Target, a bacterial helix-turn-helix transcriptional regulator: MFAALGDATRLSLLTKLCAGQPQSISELAKGSNLSQQAITQHLRVLESAGVVRSTRAGRESLFEFEVEPIEQIKTYLDRVSEQWDQALARLKSFVED

Starting design, a 68-residue minibinder: SEEEAKKLLEFIEKLAEIIIEKAGDDEEAKRFMRSLVEEAKEKEEEGDENALLAIAAYAFLIFKELNN

Predicted structure:
């Protein structure tokens, strides 16, 4: 399970998207040994997790990084940083929701 | 900023601790998460906030997948 989740392709895609420009599937696939269908599948996983969003630009979809979910968790952790052990326990409970 | 980079590294480290705890006997996954933290420490020293955001998002994705 972790080997599939630890695929360097998803981290590479996130790195490209965190550079701040919306990109198409063909642009994201450039320099990759993966098919556009494989890239699309990775992007769907990222989109369903809320860290990527797509917008339509004419005939193609552009993908961009979505920072809001990470900022929400960061803000929570900042509020509880003094009680780190309790913060870790609360974060586990929050995800089980 | 330098303060934002520190907060991103702290976020990555906190998530990695939880992920490693949930990994159980999966030593390959633990090794991967530890290497991700080391990369994050390196990027924090460089002040590379974009790289830190990418690592943070990836750690968050792994965290969410563990709870599916």
């Amino acid at each position: 399970m972790f080997a599939a989740l630890g695929d360097a392709t998803r981290l590479s895609l996130l790195t490209k998207l965190c550079a701040g420009q919306p990109q198409s599937i063909s642009e994201l696939a450039k320099g990759s040994n993966l098919s556009q269908q494989a890239i699309t599948q990775h992007l769907r996983v990222l989109e369903s997790a809320g860290v990527v969003r797509s917008t339509r630009a004419g005939r193609e979809s552009l993908f961009e990084f979505e920072v809001e979910p990470i900022e929400q968790i960061k803000t929570y952790l900042d509020r509880v940083s003094e009680q780190w052990d309790q913060a870790l326990a609360r974060l586990k409970s929050f995800v089980e929701d | 900023s330098e303060e934002e980079a520190k907060k991103l590294l702290e976020f990555i480290e906190k998530l990695a601790e939880i992920i490693i705890e949930k990994a159980g006997d999966d030593e390959e996954a633990k090794r991967f998460m530890r290497s991700l933290v080391e990369e994050a420490k390196e990027k924090e020293e460089e002040g590379d906030e974009n790289a830190l955001l990418a690592i943070a998002a990836y750690a968050f994705l792994i965290f969410k997948e563990l709870n599916n």

The site was largely helical and hydrophobic. It included target residues Phe2, Leu5, Gly6, Leu11, Leu14 and Cys18 near the N-terminus, Leu46, Ala49, Val51 and Phe65 further along, and a helical stretch from Val67 to Ser81. Every structure and every change in binding described here was predicted by computation, and none was measured. The starting design could not be placed on the target with confidence.

Round 1 combined p.Leu15Met in the binder's first helix with p.Leu53Trp in its third; neither leucine had assignable contacts. Predicted affinity was essentially unchanged. The placement remained uncertain, and the starting design stayed the parent sequence.

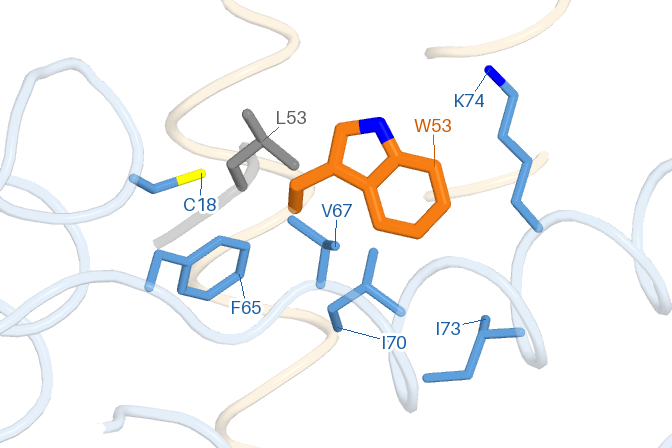
The p.Leu53Trp mutation near target Cys18, Phe65 and Val67, with the old side chain gray, the new one orange and target residues blue. Dashes in these pictures mark polar contacts in a single prediction; the discussion ignores those that don't recur across predictions.

Round 2 paired p.Glu4Phe in helix 1 with p.Glu65Pro in helix 3, again without known partners for the old residues. The variant was a poorer predicted binder and was dropped. It had no reliable pose to explain this, although proline generally disrupts helices.

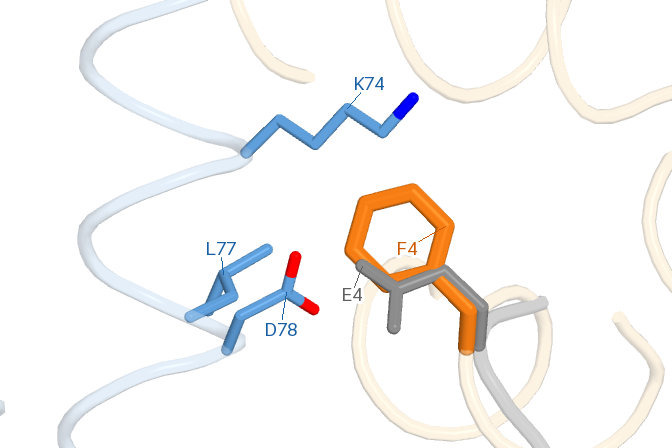
The p.Glu4Phe mutation near target Lys74, Leu77 and Asp78, with the old binder superimposed on the new pose.

In round 3, p.Glu17Leu replaced a helix 1 glutamate whose contacts were likewise unknown. It was predicted to stabilize the complex, and the variant became the parent sequence. The binder could now be placed, yet Leu17 had no consistent target partner. The benefit may have been indirect, perhaps through the binder's own helix.

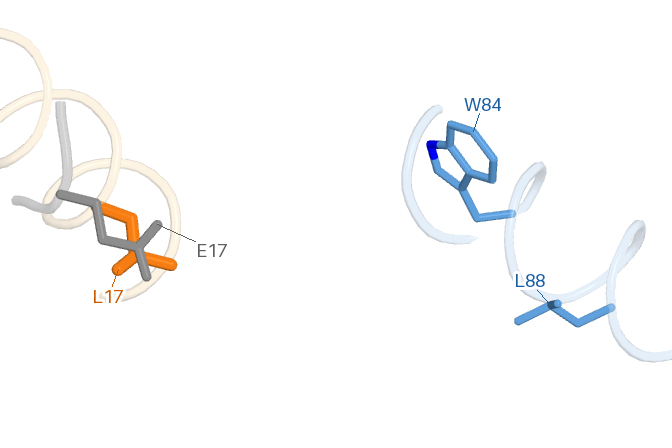
The p.Glu17Leu mutation with target Trp84 and Leu88.

Round 4 tested p.Ala56Val in helix 3, where the alanine grazed target Ile70. Predicted affinity decreased, so alanine stayed. The pose became uncertain, possibly because β-branched valine is bulkier and less suited to a helix.

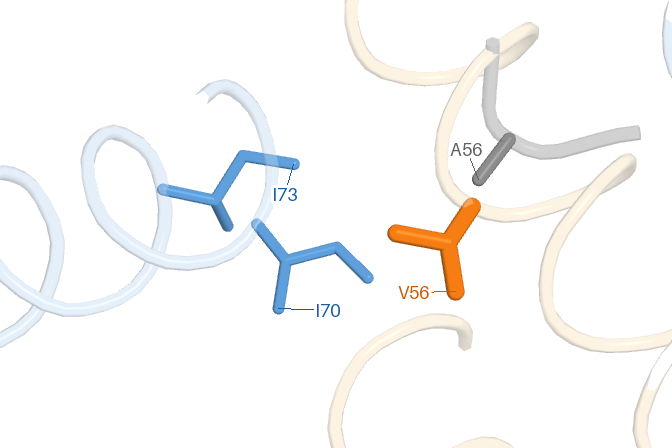
The p.Ala56Val mutation beside target Ile70 and Ile73.

Round 5 made p.Tyr58Phe and p.Phe60Tyr in helix 3. Tyr58 had rested on target Leu11, and Phe60 on target Val51, Pro69, Ile70 and Ile73. The pair left predicted binding about level and was not adopted. Phe58 reached target Leu5, Gly6 and Leu14 as well as Leu11, while Tyr60 kept the same partners, so the wider contact brought no evident net gain.

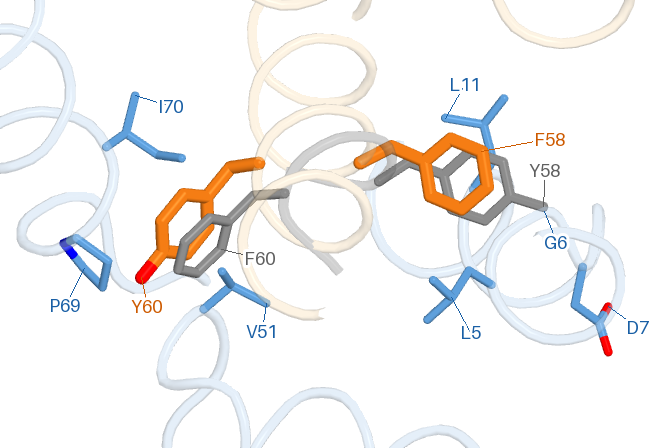
The p.Tyr58Phe and p.Phe60Tyr mutations among target Leu5, Leu11, Val51 and Ile70.

Round 6 introduced p.Leu36Phe in helix 2 and p.Asn50Asp in helix 3. Leu36 had brushed target Leu11, and Asn50 had lain against target Cys18 and Ala19. Together they were predicted to destabilize the complex and were discarded. No dependable pose remained; either the larger ring or a charge beside uncharged target residues could have been responsible.

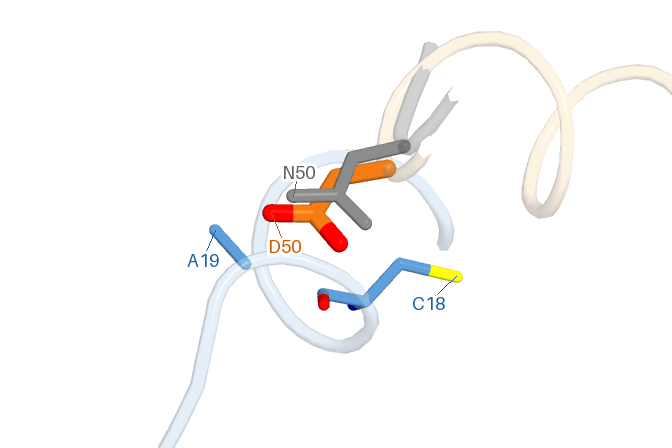
The p.Asn50Asp mutation beside target Cys18 and Ala19.

In round 7, p.Ala5Ile altered a helix 1 residue with no lasting target contact. Predicted affinity held steady, and the parent sequence was retained. Isoleucine found no partner either, as expected away from the interface.

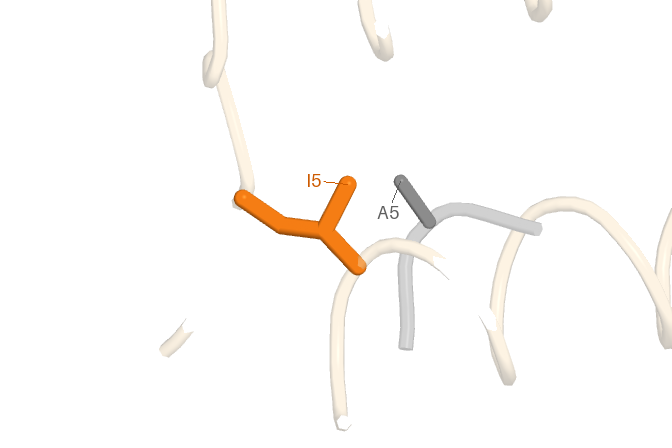
The p.Ala5Ile mutation, with no target residue close enough to draw.

Round 8 brought p.Ala29Trp to helix 2, where the alanine had no regular target partner. The variant was an equivalent predicted binder and was set aside. Trp29 did meet target Leu5, and binder Phe32 gained target Phe2 and Gly6, but these contacts apparently added little.

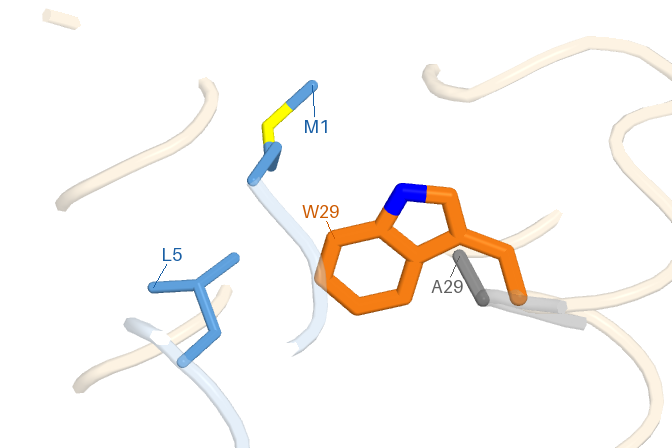
The p.Ala29Trp mutation near target Met1 and Leu5, with the old binder superimposed on the new pose.

Round 9 joined p.Phe11Leu in helix 1 to p.Phe60Tyr. Phe11 had covered target Ile70, Ile73, Lys74 and Leu77, while Phe60 lay on target Val51, Pro69, Ile70 and Ile73. Predicted affinity increased greatly, and both mutations entered the parent sequence. Leu11 touched only target Ile73 and Lys74, and Tyr60 kept its predecessor's partners. A smaller residue at 11 may have let the helices settle more comfortably, but neither mutation was tested alone.

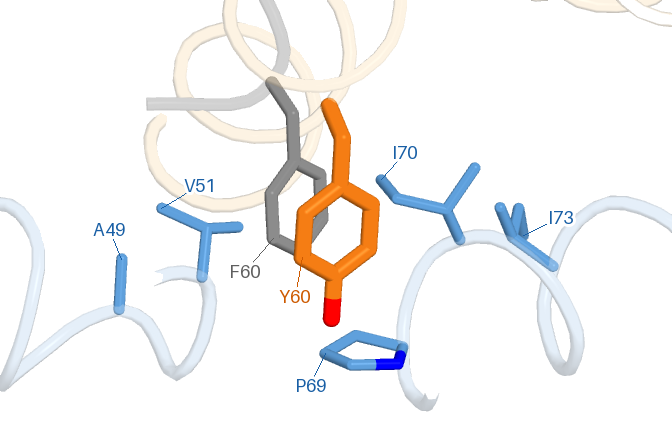
The p.Phe60Tyr mutation among target Val51, Pro69, Ile70 and Ile73.

Round 10 comprised p.Ile18Leu in helix 1, where isoleucine contacted target Trp84, and p.Tyr60His, at the ring lying on target Val51, Pro69, Ile70 and Ile73. This was a far poorer predicted binder and was abandoned. Leu18 had no persistent contact, and His60 met only target Ile73 and Tyr76. The smaller, more polar histidine probably covered this hydrophobic patch less well, though the loss at 18 could also have mattered.

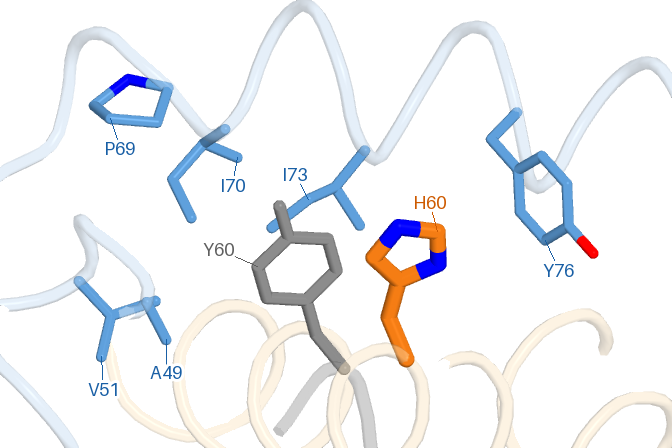
The p.Tyr60His mutation near target Val51, Ile70, Ile73 and Tyr76.

In round 11, p.Leu15Val and p.Phe32Leu changed residues that leaned on target Leu77 and Leu5, respectively. The combination was predicted to destabilize the complex and was not kept. Val15 only skimmed target Ile73 and Leu77, and Leu32 only skimmed target Gly6. Despite some new contacts elsewhere, the shorter side chains plausibly left the interface looser.

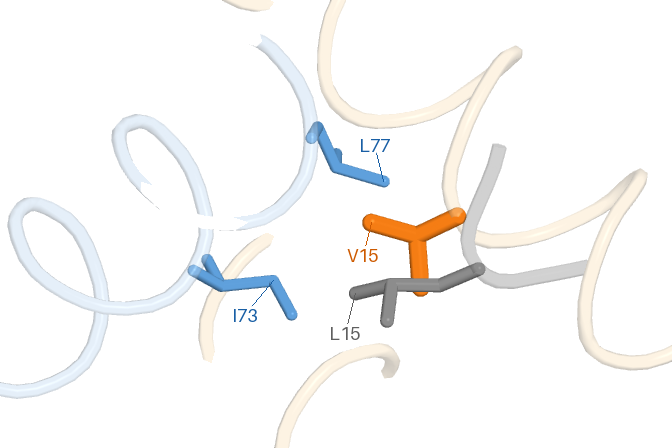
The p.Leu15Val mutation beside target Ile73 and Leu77.

Round 12 examined p.Ala54Phe, at a helix 3 alanine nestled against target Leu14, Thr15 and Cys18. Predicted affinity decreased sharply, and alanine was retained. The binder could no longer be reliably positioned, suggesting that a space suited to a methyl group could not take a ring.

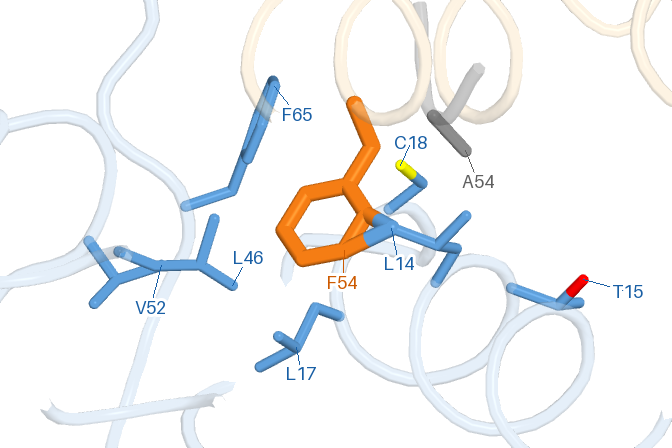
The p.Ala54Phe mutation among target Leu14, Thr15 and Cys18.

Round 13 coupled p.Asn50Arg with p.Ala54Leu. Asn50 had touched target Cys18, and Ala54 target Leu14, Thr15 and Cys18. The pair was predicted to destabilize the complex severely and was rejected. The pose was again uncertain. Crowding at 54 would fit the previous round, but the long, charged arginine might have contributed.

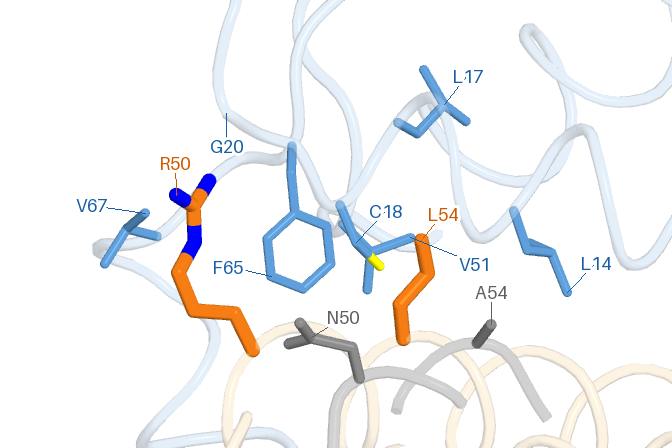
The p.Ala54Leu and p.Asn50Arg mutations near target Leu14, Cys18 and Phe65.

Round 14 combined p.Tyr58Phe with p.Lys64Leu in helix 3. Tyr58 now hydrogen-bonded to the backbone of target Leu5 and Asp7 besides touching target Leu11, and Lys64 hydrogen-bonded to the backbone of target Ala49. The result was a better predicted binder, which became the parent sequence. Phe58 fitted against target Leu5, Gly6, Leu11 and Leu14, Leu64 lay on target Ala49, and binder Ile18 and Glu65 gained target Leu77 and Leu5, respectively. Nonpolar packing seems to have outweighed the lost hydrogen bonds, which must compete with water, although the credit could not be divided between the mutations.

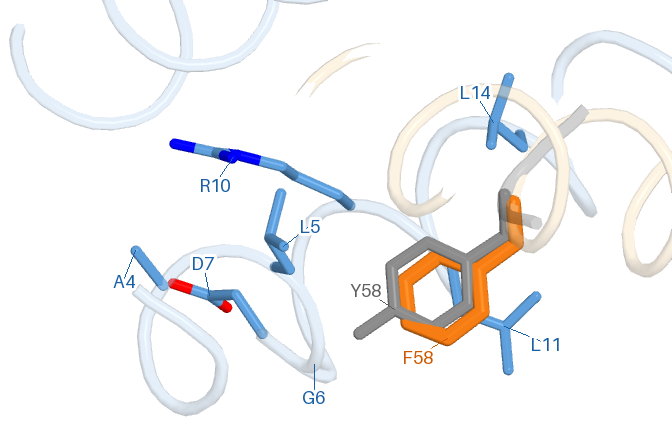
The p.Tyr58Phe mutation among target Leu5, Gly6, Asp7, Leu11 and Leu14.

Round 15 tried p.Ala54Leu with p.Ala57Arg. Ala54 had sat against target Leu14, Thr15 and Cys18, and Ala57 against target Leu14 and Phe65. A large decrease in predicted affinity followed, and both alanines stayed. As with every enlargement at 54, the pose became unreliable. Helix 3 probably approached the target too closely here for bulky residues, and arginine would also have brought charge to a hydrophobic surface.

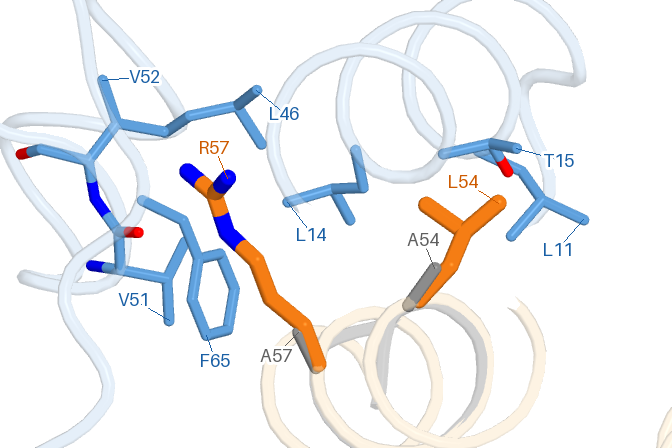
The p.Ala54Leu and p.Ala57Arg mutations near target Leu14, Thr15 and Phe65, with the variant superimposed on the earlier design's pose.

In round 16, p.Ile55Leu replaced a helix 3 residue in marginal contact with target Leu11. Predicted binding hardly moved, and the parent sequence stood. Leu55 engaged target Leu11 more fully, while binder Glu65 traded contact with target Leu5 for a salt bridge to target Arg10. Either isomer appeared acceptable.

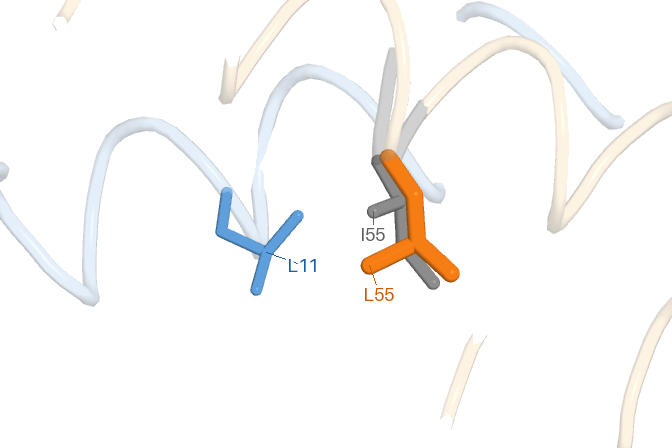
The p.Ile55Leu mutation beside target Leu11.

Round 17 repeated p.Ile55Leu, at that light contact with target Leu11, and added p.Ile62His in helix 3, where isoleucine lay on target Phe2 and Leu5. The pair was predicted to be roughly neutral and was not adopted. Leu55 again rested on target Leu11, His62 kept only target Phe2, and several nearby contacts disappeared. This end of the interface seemed forgiving.

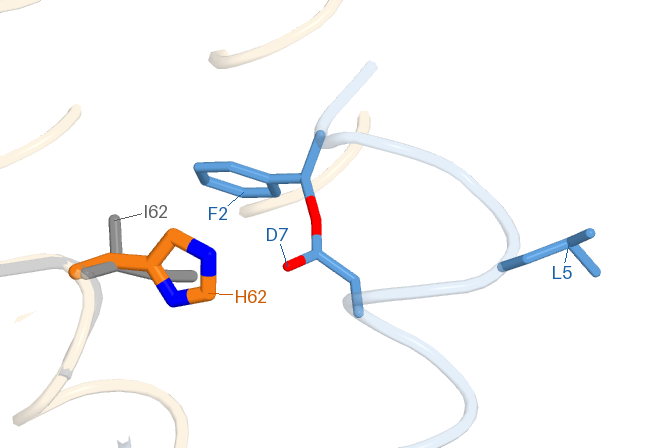
The p.Ile62His mutation near target Phe2, Leu5 and Asp7.

Round 18 made p.Ala29Tyr in helix 2 and p.Leu66Ile in helix 3, where both old residues contacted target Phe2. The variant was a comparable predicted binder, leaving the parent sequence unchanged. Tyr29 just reached target Leu5, and Ile66 had no stable partner, so these particular contacts with target Phe2 were probably dispensable.

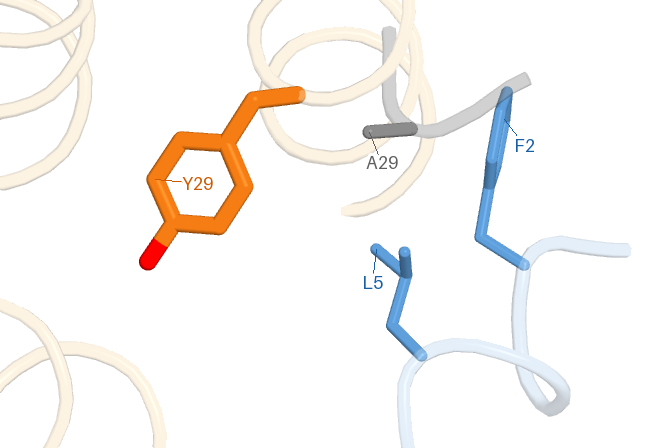
The p.Ala29Tyr mutation near target Phe2 and Leu5.

The best design was therefore that of round 14, carrying p.Phe11Leu, p.Glu17Leu, p.Tyr58Phe, p.Phe60Tyr and p.Lys64Leu. It was a far better predicted binder than the start, with a confidently modelled interface.

Final sequence: SEEEAKKLLELIEKLALIIIEKAGDDEEAKRFMRSLVEEAKEKEEEGDENALLAIAAFAYLIFLELNN

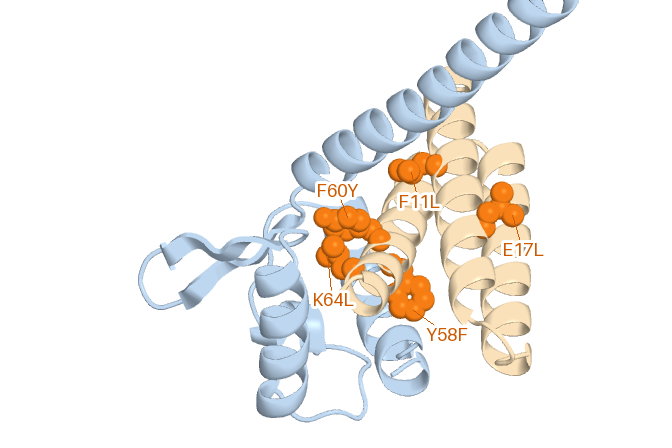
The whole final complex, with the target pale blue, the binder pale orange and side chains that differ from the start as orange spheres.

The predictions favored a mainly hydrophobic interface carried by binder helix 3. They favored alanine at binder 54 and 57, facing target Leu14, and at 56 near target Ile70, with uncharged Asn50 beside target Cys18. Large aromatic rings suited the flanking patches: binder Phe58 against target Leu5, Gly6, Leu11 and Leu14, and Tyr60 against target Val51, Pro69, Ile70 and Ile73. Binder Leu64 supplied nonpolar contact with target Ala49. From helix 1, Leu11, Leu15 and Ile18 lined target Ile73, Lys74 and Leu77, and binder Lys14 formed a salt bridge with target Asp78. Binder Leu17 helped without any consistent contact.

The predictions argued most clearly against bulk at binder 54, and also against valine at 56. On the weaker evidence of paired mutations, they disfavored charge at 50 or 57, histidine at 60, smaller residues at 15 and 32, and proline in helix 3. Changes around target Phe2 made little predicted difference, and close fit along helix 3 appeared to matter more than added contacts.